# An antibody Fv against a Streptomyces CHRD domain-containing protein

The binder covers a patch of strands and flanking loops on a CHRD domain-containing protein from Streptomyces, a surface that mixes acidic and nonpolar side chains. All structures and binding effects described here are computed, not measured.

Target sequence: MPDRKDFDTGPIVFGDGVAAGGNAHLSVFSDGTYSMTGHFHASGLPSYDVSVVFIVADDEGRPISFGHTGRVHGTLEPGSRDHDFAGTENDPMIQQLWPTGFGDQGEWKANVNINIQEMIDAAKNDVSDAALVASVFV

Starting Fv: VH: EVQLVQSGAEVKKPGESLKISCRGSGYFNGYIWIGWVRQMPGKGLEWMGIIQPYNSVTRYSPSFQGQVTISADKSINTAYLQWSSLKASDTAMYYCARGVGLSDFNEIRYAYWGQGTLVTVSS VL: DIQMTQSPSSLSASVGDRVTITCRASQSISKYLNWYQQKPGKTPKLLIYAASKLRSGVPSRFSGSGSGTDFTLTISSLQPEDFATYYCQQSYDGGGVSFGQGTKVEIK

Structure prediction before any mutation:
């Protein structure tokens, strides 16, 4: 069995009257496998594109970002109030960084109505001129 | 592998200035923090302060505030510890240590340490 | 400034013993407590972070527990290579760091 490390947002709360929320979970494995699951929900009138990004690093500070965007529909738009997601992918960089402690550092960010790549880029601005390119889970 | 290489041992007289260095083999990205730790002969570890080289954000232990200057040059992956006027009581081993902090200072832990710089101050 | 007090200051133990070292903070530091090992003439080595999380590559005989003000490092079965000085270190106060005074573990 490969070793694993887990990250969880808990309940995601947006400020400023945004009637949406959710949660997400990321698992990373020593064989390079990662799994992301989650749920977004709209509870009011407006619809939202909800994005979540996990940022995970090794003990040397080399990060990988894992992101997902989904649309949740409010009362004023046809479509579901709920967006569920689950997926499993492989990124060989996880395996490559595992010996130096990949998964010892992790954080997440969430926002609404922002392009997922723009959100990933904003998260990278503080951290590297040559940061590892993130896998985006769609 | 991350390595931190410190400048060599120093023998100084009271009142002299000194700047010692800590060069990392890896790039000082925005998640990297460099701390300075004093160990007096036969004593424990004492935290002196910390710097985020990418942004030059610096914080000192209250015991060392105003006693030393911590600085960095991210273009050469180097952090510095500097005294304007050494005292005999500054005789100690000085370590730099590299931490990674993704969310805030509260999660910084020192995974990599330099070999130490022995500073001897005697009249 | 947050003061960290370790107990005991030193102890003698035999190979195979269970060793417990405690660290007390002068105010709550949540879970922001790390443990380091330092052998004579060597640099410190990070063992445990966030009170209970084991650094990659550290043997499973090391464990940490606690939250708030009281924290414990346990070595379940002491090995010859574990004779060293152990330090706790808090990082709660916005990147402020303080170390405990250390606990020397010696062969009996």
């Amino acid at each position: 069995m490969p070793d694993r490390k887990d990250f969880d947002t808990g309940p995601i709360v947006f400020g400023d009257g945004v009637a949406a929320g959710g949660n997400a979970h990321l698992s990373v494995f020593s064989d390079g496998t990662y799994s992301m699951t989650g749920h977004f929900h709209a509870s009011g009138l407006p619809s939202y594109d909800v994005s979540v990004v996990f940022i995970v690093a090794d003990d040397e500070g080399r990060p990988i970002s894992f992101g997902h965007t989904g649309r949740v529909h409010g009362t004023l738009e046809p479509g579901s109030r709920d967006h569920d997601f689950a997926g499993t992918e492989n990124d060989p960089m996880i395996q490559q960084l595992w010996p130096t402690g990949f998964g010892d550092q992790g954080e997440w960010k969430a926002n609404v109505n922002i392009n997922i790549q723009e959100m990933i880029d904003a998260a990278k601005n503080d951290v590297s001129d040559a940061a590892l390119v993130a896998s985006v889970f769609v | 592998e991350v390595q931190l290489v410190q400048s060599g041992a120093e023998v100084k007289k009271p009142g002299e200035s000194l700047k010692i260095s800590c060069r990392g083999s890896g790039y000082f990205n925005g998640y990297i923090w460099i701390g300075w730790v004093r160990q007096m002969p036969g004593k424990g570890l004492e935290w002196m302060g910390i710097i985020q080289p990418y942004n030059s954000v610096t914080r000192y232990s209250p015991s060392f505030q105003g006693q030393v200057t911590i600085s960095a040059d991210k273009s050469i992956n180097t952090a510095y510890l500097q005294w304007s006027s050494l005292k005999a009581s500054d005789t100690a081993m000085y370590y730099c240590a590299r931490g990674v902090g993704l969310s805030d200072f509260n999660e910084i832990r020192y995974a990599y340490w330099g070999q130490g710089t022995l500073v001897t101050v005697s009249s | 400034d947050i003061q960290m007090t370790q107990s005991p200051s030193s102890l003698s133990a035999s190979v195979g013993d269970r060793v417990t070292i405690t660290c007390r903070a002068s105010q709550s530091i949540s879970k922001y407590l790390n443990w380091y090992q330092q052998k004579p003439g060597k640099t410190p080595k990070l063992l445990i972070y966030a009170a209970s999380k084991l650094r990659s590559g550290v043997p499973s005989r090391f464990s940490g527990s606690g939250s708030g003000t009281d924290f414990t490092l346990t070595i379940s079965s002491l090995q010859p290579e574990d004779f060293a000085t152990y330090y706790c270190q808090q990082s709660y106060d916005g990147g402020g760091v303080s170390f405990g005074q250390g606990t020397k573990v010696e062969i009996k």

Numbering runs sequentially along each chain. Each variant is compared with its parent, the best design up to that point.

## VH Q to N at position 52

The predicted affinity conferred by Q to N at position 52 exceeds the parent's. Neither CDR-H2 residue steadily touches the target, so any benefit is probably indirect: VH R109 gains a salt bridge to target D59. The mutation is kept.

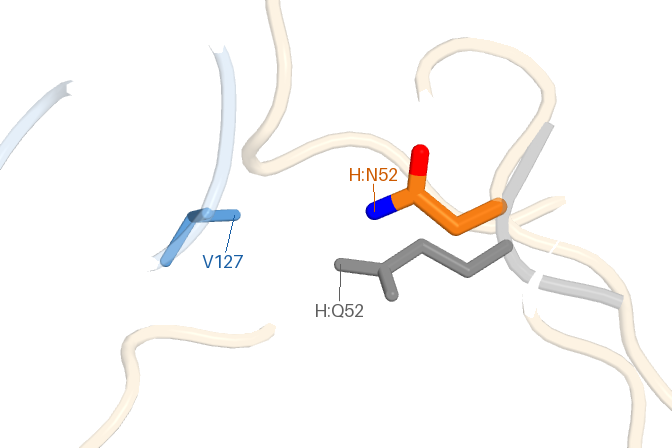
VH Q to N at position 52 near target V127, with the old side chain gray, the new one orange and target residues blue. In every panel, a dashed line is a polar contact in that particular model; only those that persist from model to model count as bonds in the text.

## VH F to P at position 28

F to P at position 28 is predicted to destabilize binding severely, leaving no reliable pose. VH F28 has no lasting target contact, but proline restricts the backbone and may distort CDR-H1. The parent stands.

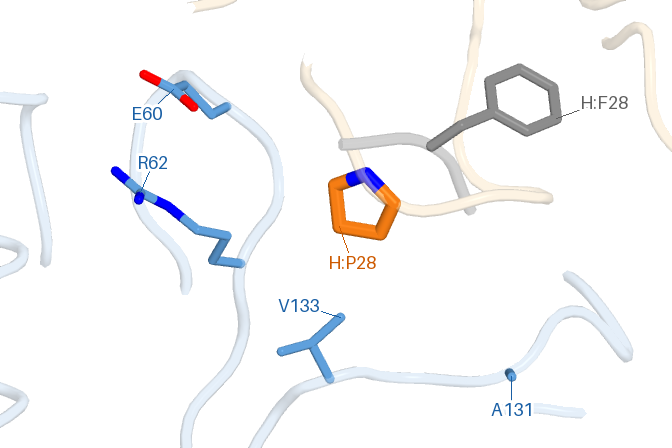
VH F to P at position 28, overlaid on the parent's pose, with target E60, R62, A131 and V133.

## VH Y to I at position 112 and VL S to D at position 56

With Y to I at VH 112 and S to D at VL 56, the modelled grip loosens sharply and the binder cannot be placed with confidence. In the parent, VH Y112 rests against target D59 and E60, while VL S56 grazes target P99. Losing the ring or adding negative charge could be responsible; both mutations are dropped.

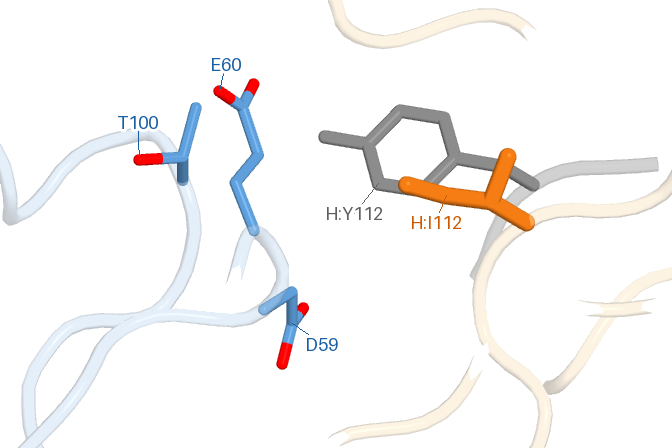
VH Y to I at position 112 with target D59, E60 and T100.

## VH L to I at position 102

With L to I at position 102, predicted association is on par with the parent's. Both isomers contact target A57, Q105 and G106 from CDR-H3; isoleucine adds target E107 and a backbone hydrogen bond to Q105. Lost packing by VH R109 and A111 may offset these gains. Leucine stays.

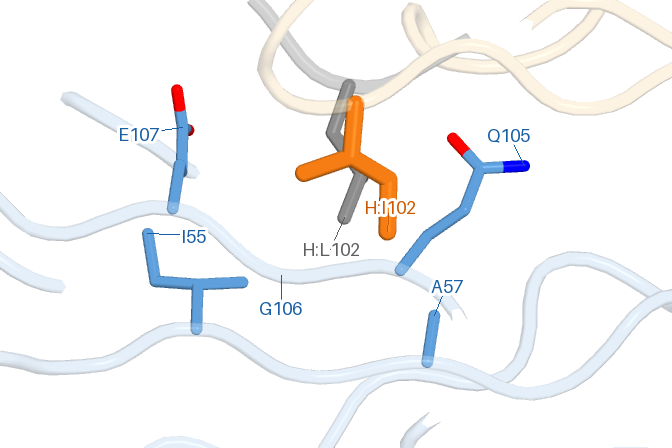
VH L to I at position 102 with target I55, A57 and Q105 to E107.

## VH E to R at position 107 and R to K at position 109

Introducing E to R at position 107 and R to K at position 109 raises predicted affinity. VH E107 only brushes target Q105, whereas arginine forms a salt bridge with the target's own E107. VH K109 keeps the arginine's bridge to target D59 and adds one to D104. Charge complementarity plausibly explains the gain, though neither mutation is tested alone. Both carry forward.

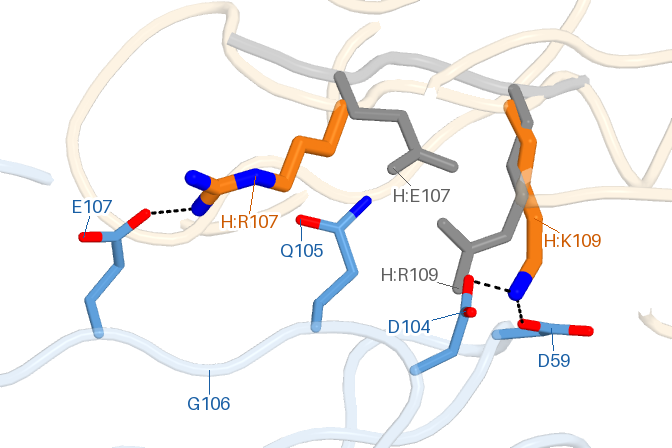
VH E to R at position 107 and R to K at position 109 with target D59 and D104 to E107.

## VH F to P at position 28

In this new parent, F to P at position 28 likely makes a far looser binder. Again the phenylalanine has no steady target contact, and again proline leaves the pose uncertain, suggesting a problem of loop shape. Phenylalanine stays.

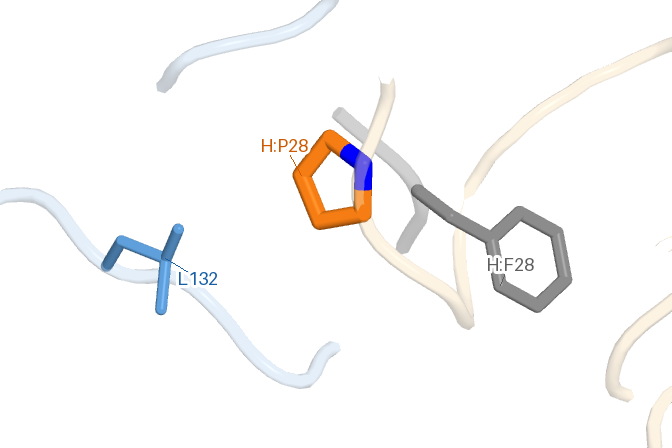
VH F to P at position 28, overlaid on the parent's pose, with target L132.

## VH G to S at position 101

The computed affinity with G to S at position 101 roughly equals the parent's. Glycine makes no stable contact from this CDR-H3 site, and serine only skims target Q105, apparently too little to matter. Glycine remains.

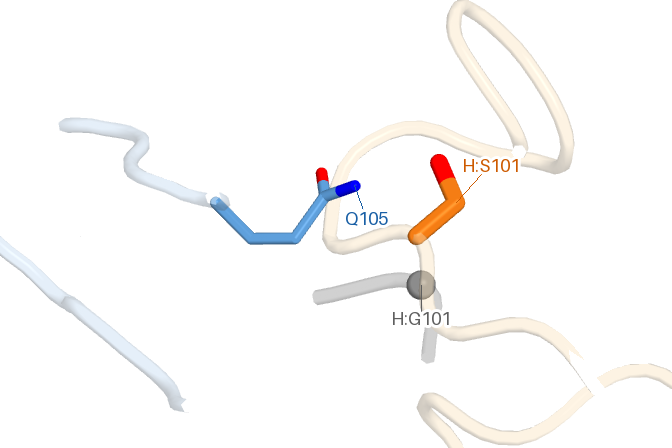
VH G to S at position 101 with target Q105.

## VH N to W at position 55 and VL S to D at position 56

Together, N to W at VH 55 and S to D at VL 56 are predicted to destabilize binding. Unlike asparagine, tryptophan reaches from CDR-H2 to target N125 and V127, hydrogen bonding to the N125 backbone. VL D56 sits more firmly on target P99 than serine does. However, VH Y27 loses its packing against target G61, R62 and P63, which may outweigh the additions. Neither mutation can be singled out, and neither is kept.

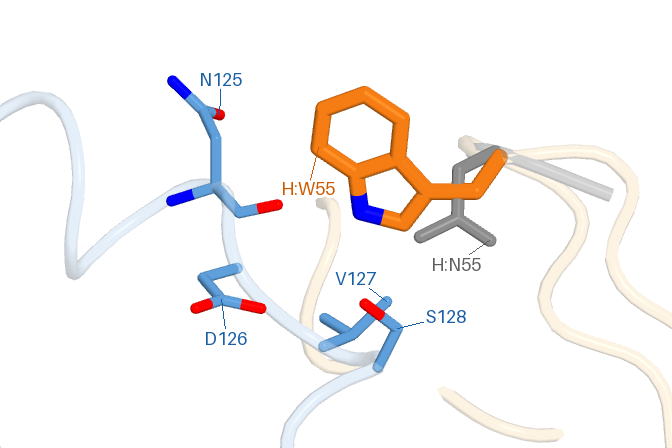
VH N to W at position 55 with target N125 to S128.

## VH I to E at position 108

With I to E at position 108, the predicted grip loosens. Neither CDR-H3 residue steadily contacts the target, so contacts offer no explanation, although negative charge may be unwelcome near this acidic surface. Isoleucine stays.

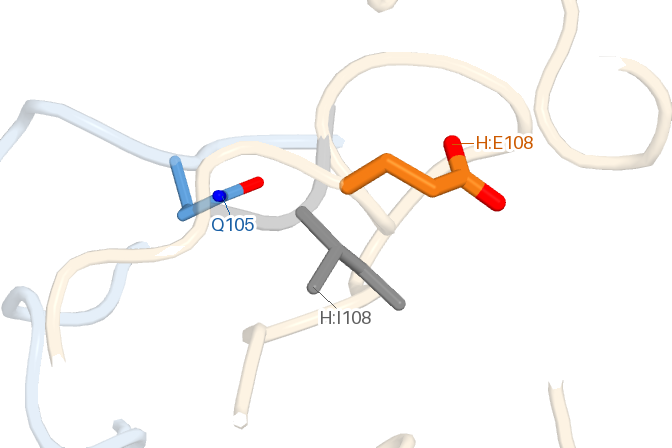
VH I to E at position 108 with target Q105.

## VH N to Y at position 29

With N to Y at position 29, association is strongly disfavored in the model. VH N29 hydrogen bonds to the backbone of target G61; tyrosine loses that bond and merely grazes G61 and V127. VH Y27 also leaves target G61 to P63, suggesting that the larger ring displaces CDR-H1. Asparagine stays.

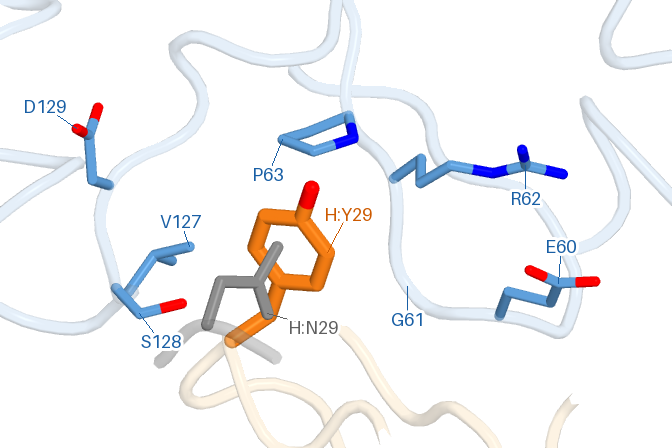
VH N to Y at position 29 with target E60 to P63 and V127 to D129.

## VH A to N at position 111

Introducing A to N at position 111 raises computed affinity. Alanine in this CDR-H3 site simply touches target D59. Asparagine preserves that contact and adds a hydrogen bond to the D59 backbone, the likely source of the gain. This variant becomes the parent.

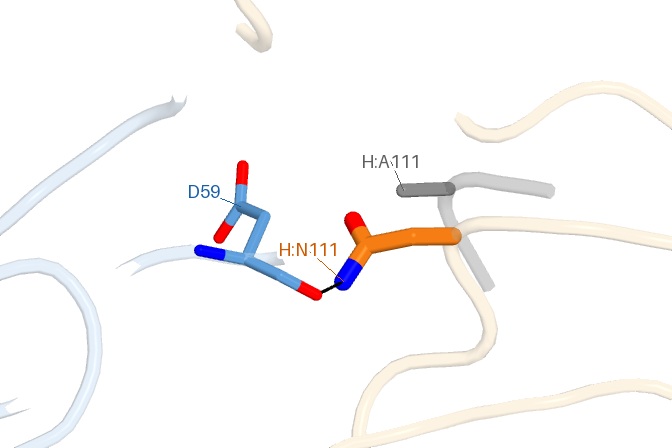
VH A to N at position 111 with target D59.

## VH V to L at position 100

V to L at position 100 likely makes a looser binder. Leucine retains valine's contacts with target G61 and Q105, including the backbone hydrogen bond to Q105, but loses D59. VH L102 also comes away from target A57, so the longer side chain may unseat CDR-H3. Valine stays.

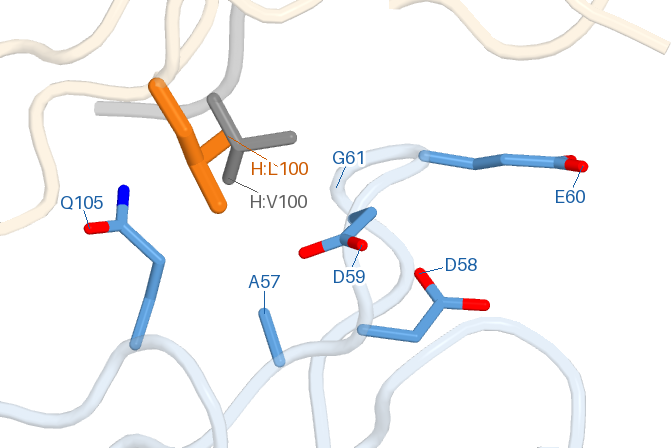
VH V to L at position 100 with target A57 to G61 and Q105.

## VH Y to Q at position 31

The predicted affinity conferred by Y to Q at position 31 trails the parent's. Tyrosine lies against target P63, a favorable pairing of aromatic and proline rings. Glutamine makes only glancing contacts with target I55, G61, P63 and V127, probably a poor substitute. Tyrosine remains.

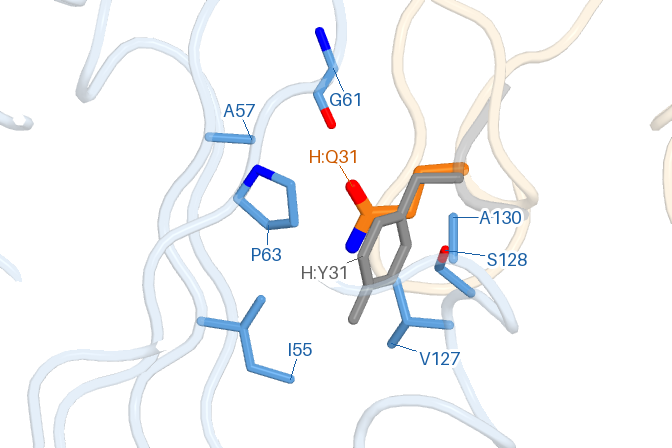
VH Y to Q at position 31 with target I55, A57, G61, P63, V127, S128 and A130.

## VH R to H at position 98

R to H at position 98 is predicted to stabilize binding. At the base of CDR-H3, arginine hydrogen bonds to the backbone of target E60, whereas histidine packs against that residue. VH K109 and Y112 gain packing on target D104 and D59, respectively, so the compact ring may let the loop settle closer. Histidine carries forward.

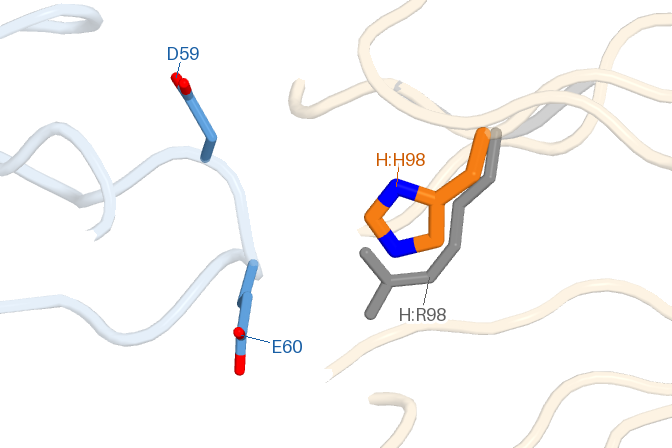
VH R to H at position 98 with target D59 and E60.

## VH L to Y at position 102

With L to Y at position 102, the modelled grip neither tightens nor loosens. Tyrosine covers the same target residues as leucine (I55, A57 and Q105 to E107) and adds hydrogen bonds to the A57 and Q105 backbones. VH R107 loses its salt bridge to target E107, however, and VH S103 its contact there, perhaps cancelling the benefit. Leucine stays.

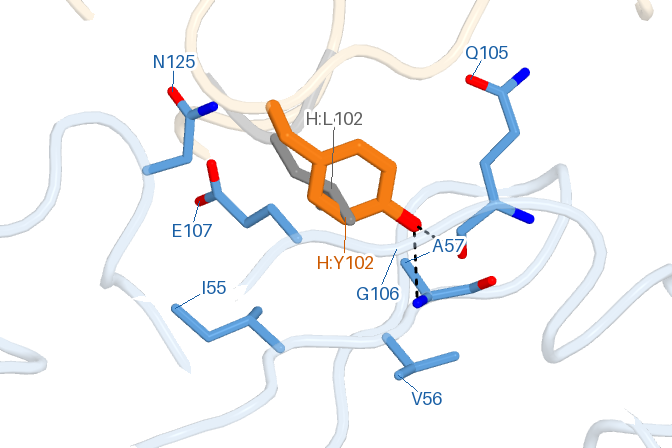
VH L to Y at position 102 with target I55 to A57, Q105 to E107 and N125.

## What the target wants

The best design carries VH N52, H98, R107, K109 and N111. It is predicted to bind far better than the starting Fv, with a moderately confident interface.

Final Fv: VH: EVQLVQSGAEVKKPGESLKISCRGSGYFNGYIWIGWVRQMPGKGLEWMGIINPYNSVTRYSPSFQGQVTISADKSINTAYLQWSSLKASDTAMYYCAHGVGLSDFNRIKYNYWGQGTLVTVSS VL: DIQMTQSPSSLSASVGDRVTITCRASQSISKYLNWYQQKPGKTPKLLIYAASKLRSGVPSRFSGSGSGTDFTLTISSLQPEDFATYYCQQSYDGGGVSFGQGTKVEIK

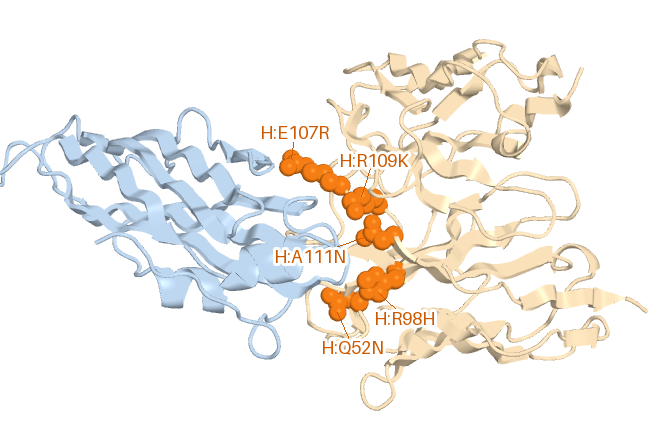
The final complex, with the target pale blue, the binder pale orange and mutated side chains as orange spheres.

The predictions favor an interface carried mainly by CDR-H3. The positive pair VH R107 and K109 meets target E107, D59 and D104, while VH H98, N111 and Y112 supply packing and a hydrogen bond along target D59 and E60. VH 100 prefers compact valine to leucine, whereas VH 102 accepts leucine, isoleucine or tyrosine over the strands. CDR-H1 is best served by a small hydrogen-bonding side chain at VH 29 and an aromatic ring at VH 31.

The predictions disfavor proline at VH 28, tyrosine at VH 29, glutamine at VH 31 and glutamate at VH 108. Aspartate at VL 56 is suspect but never tested alone. New contacts appear to help most when they leave neighboring ones intact.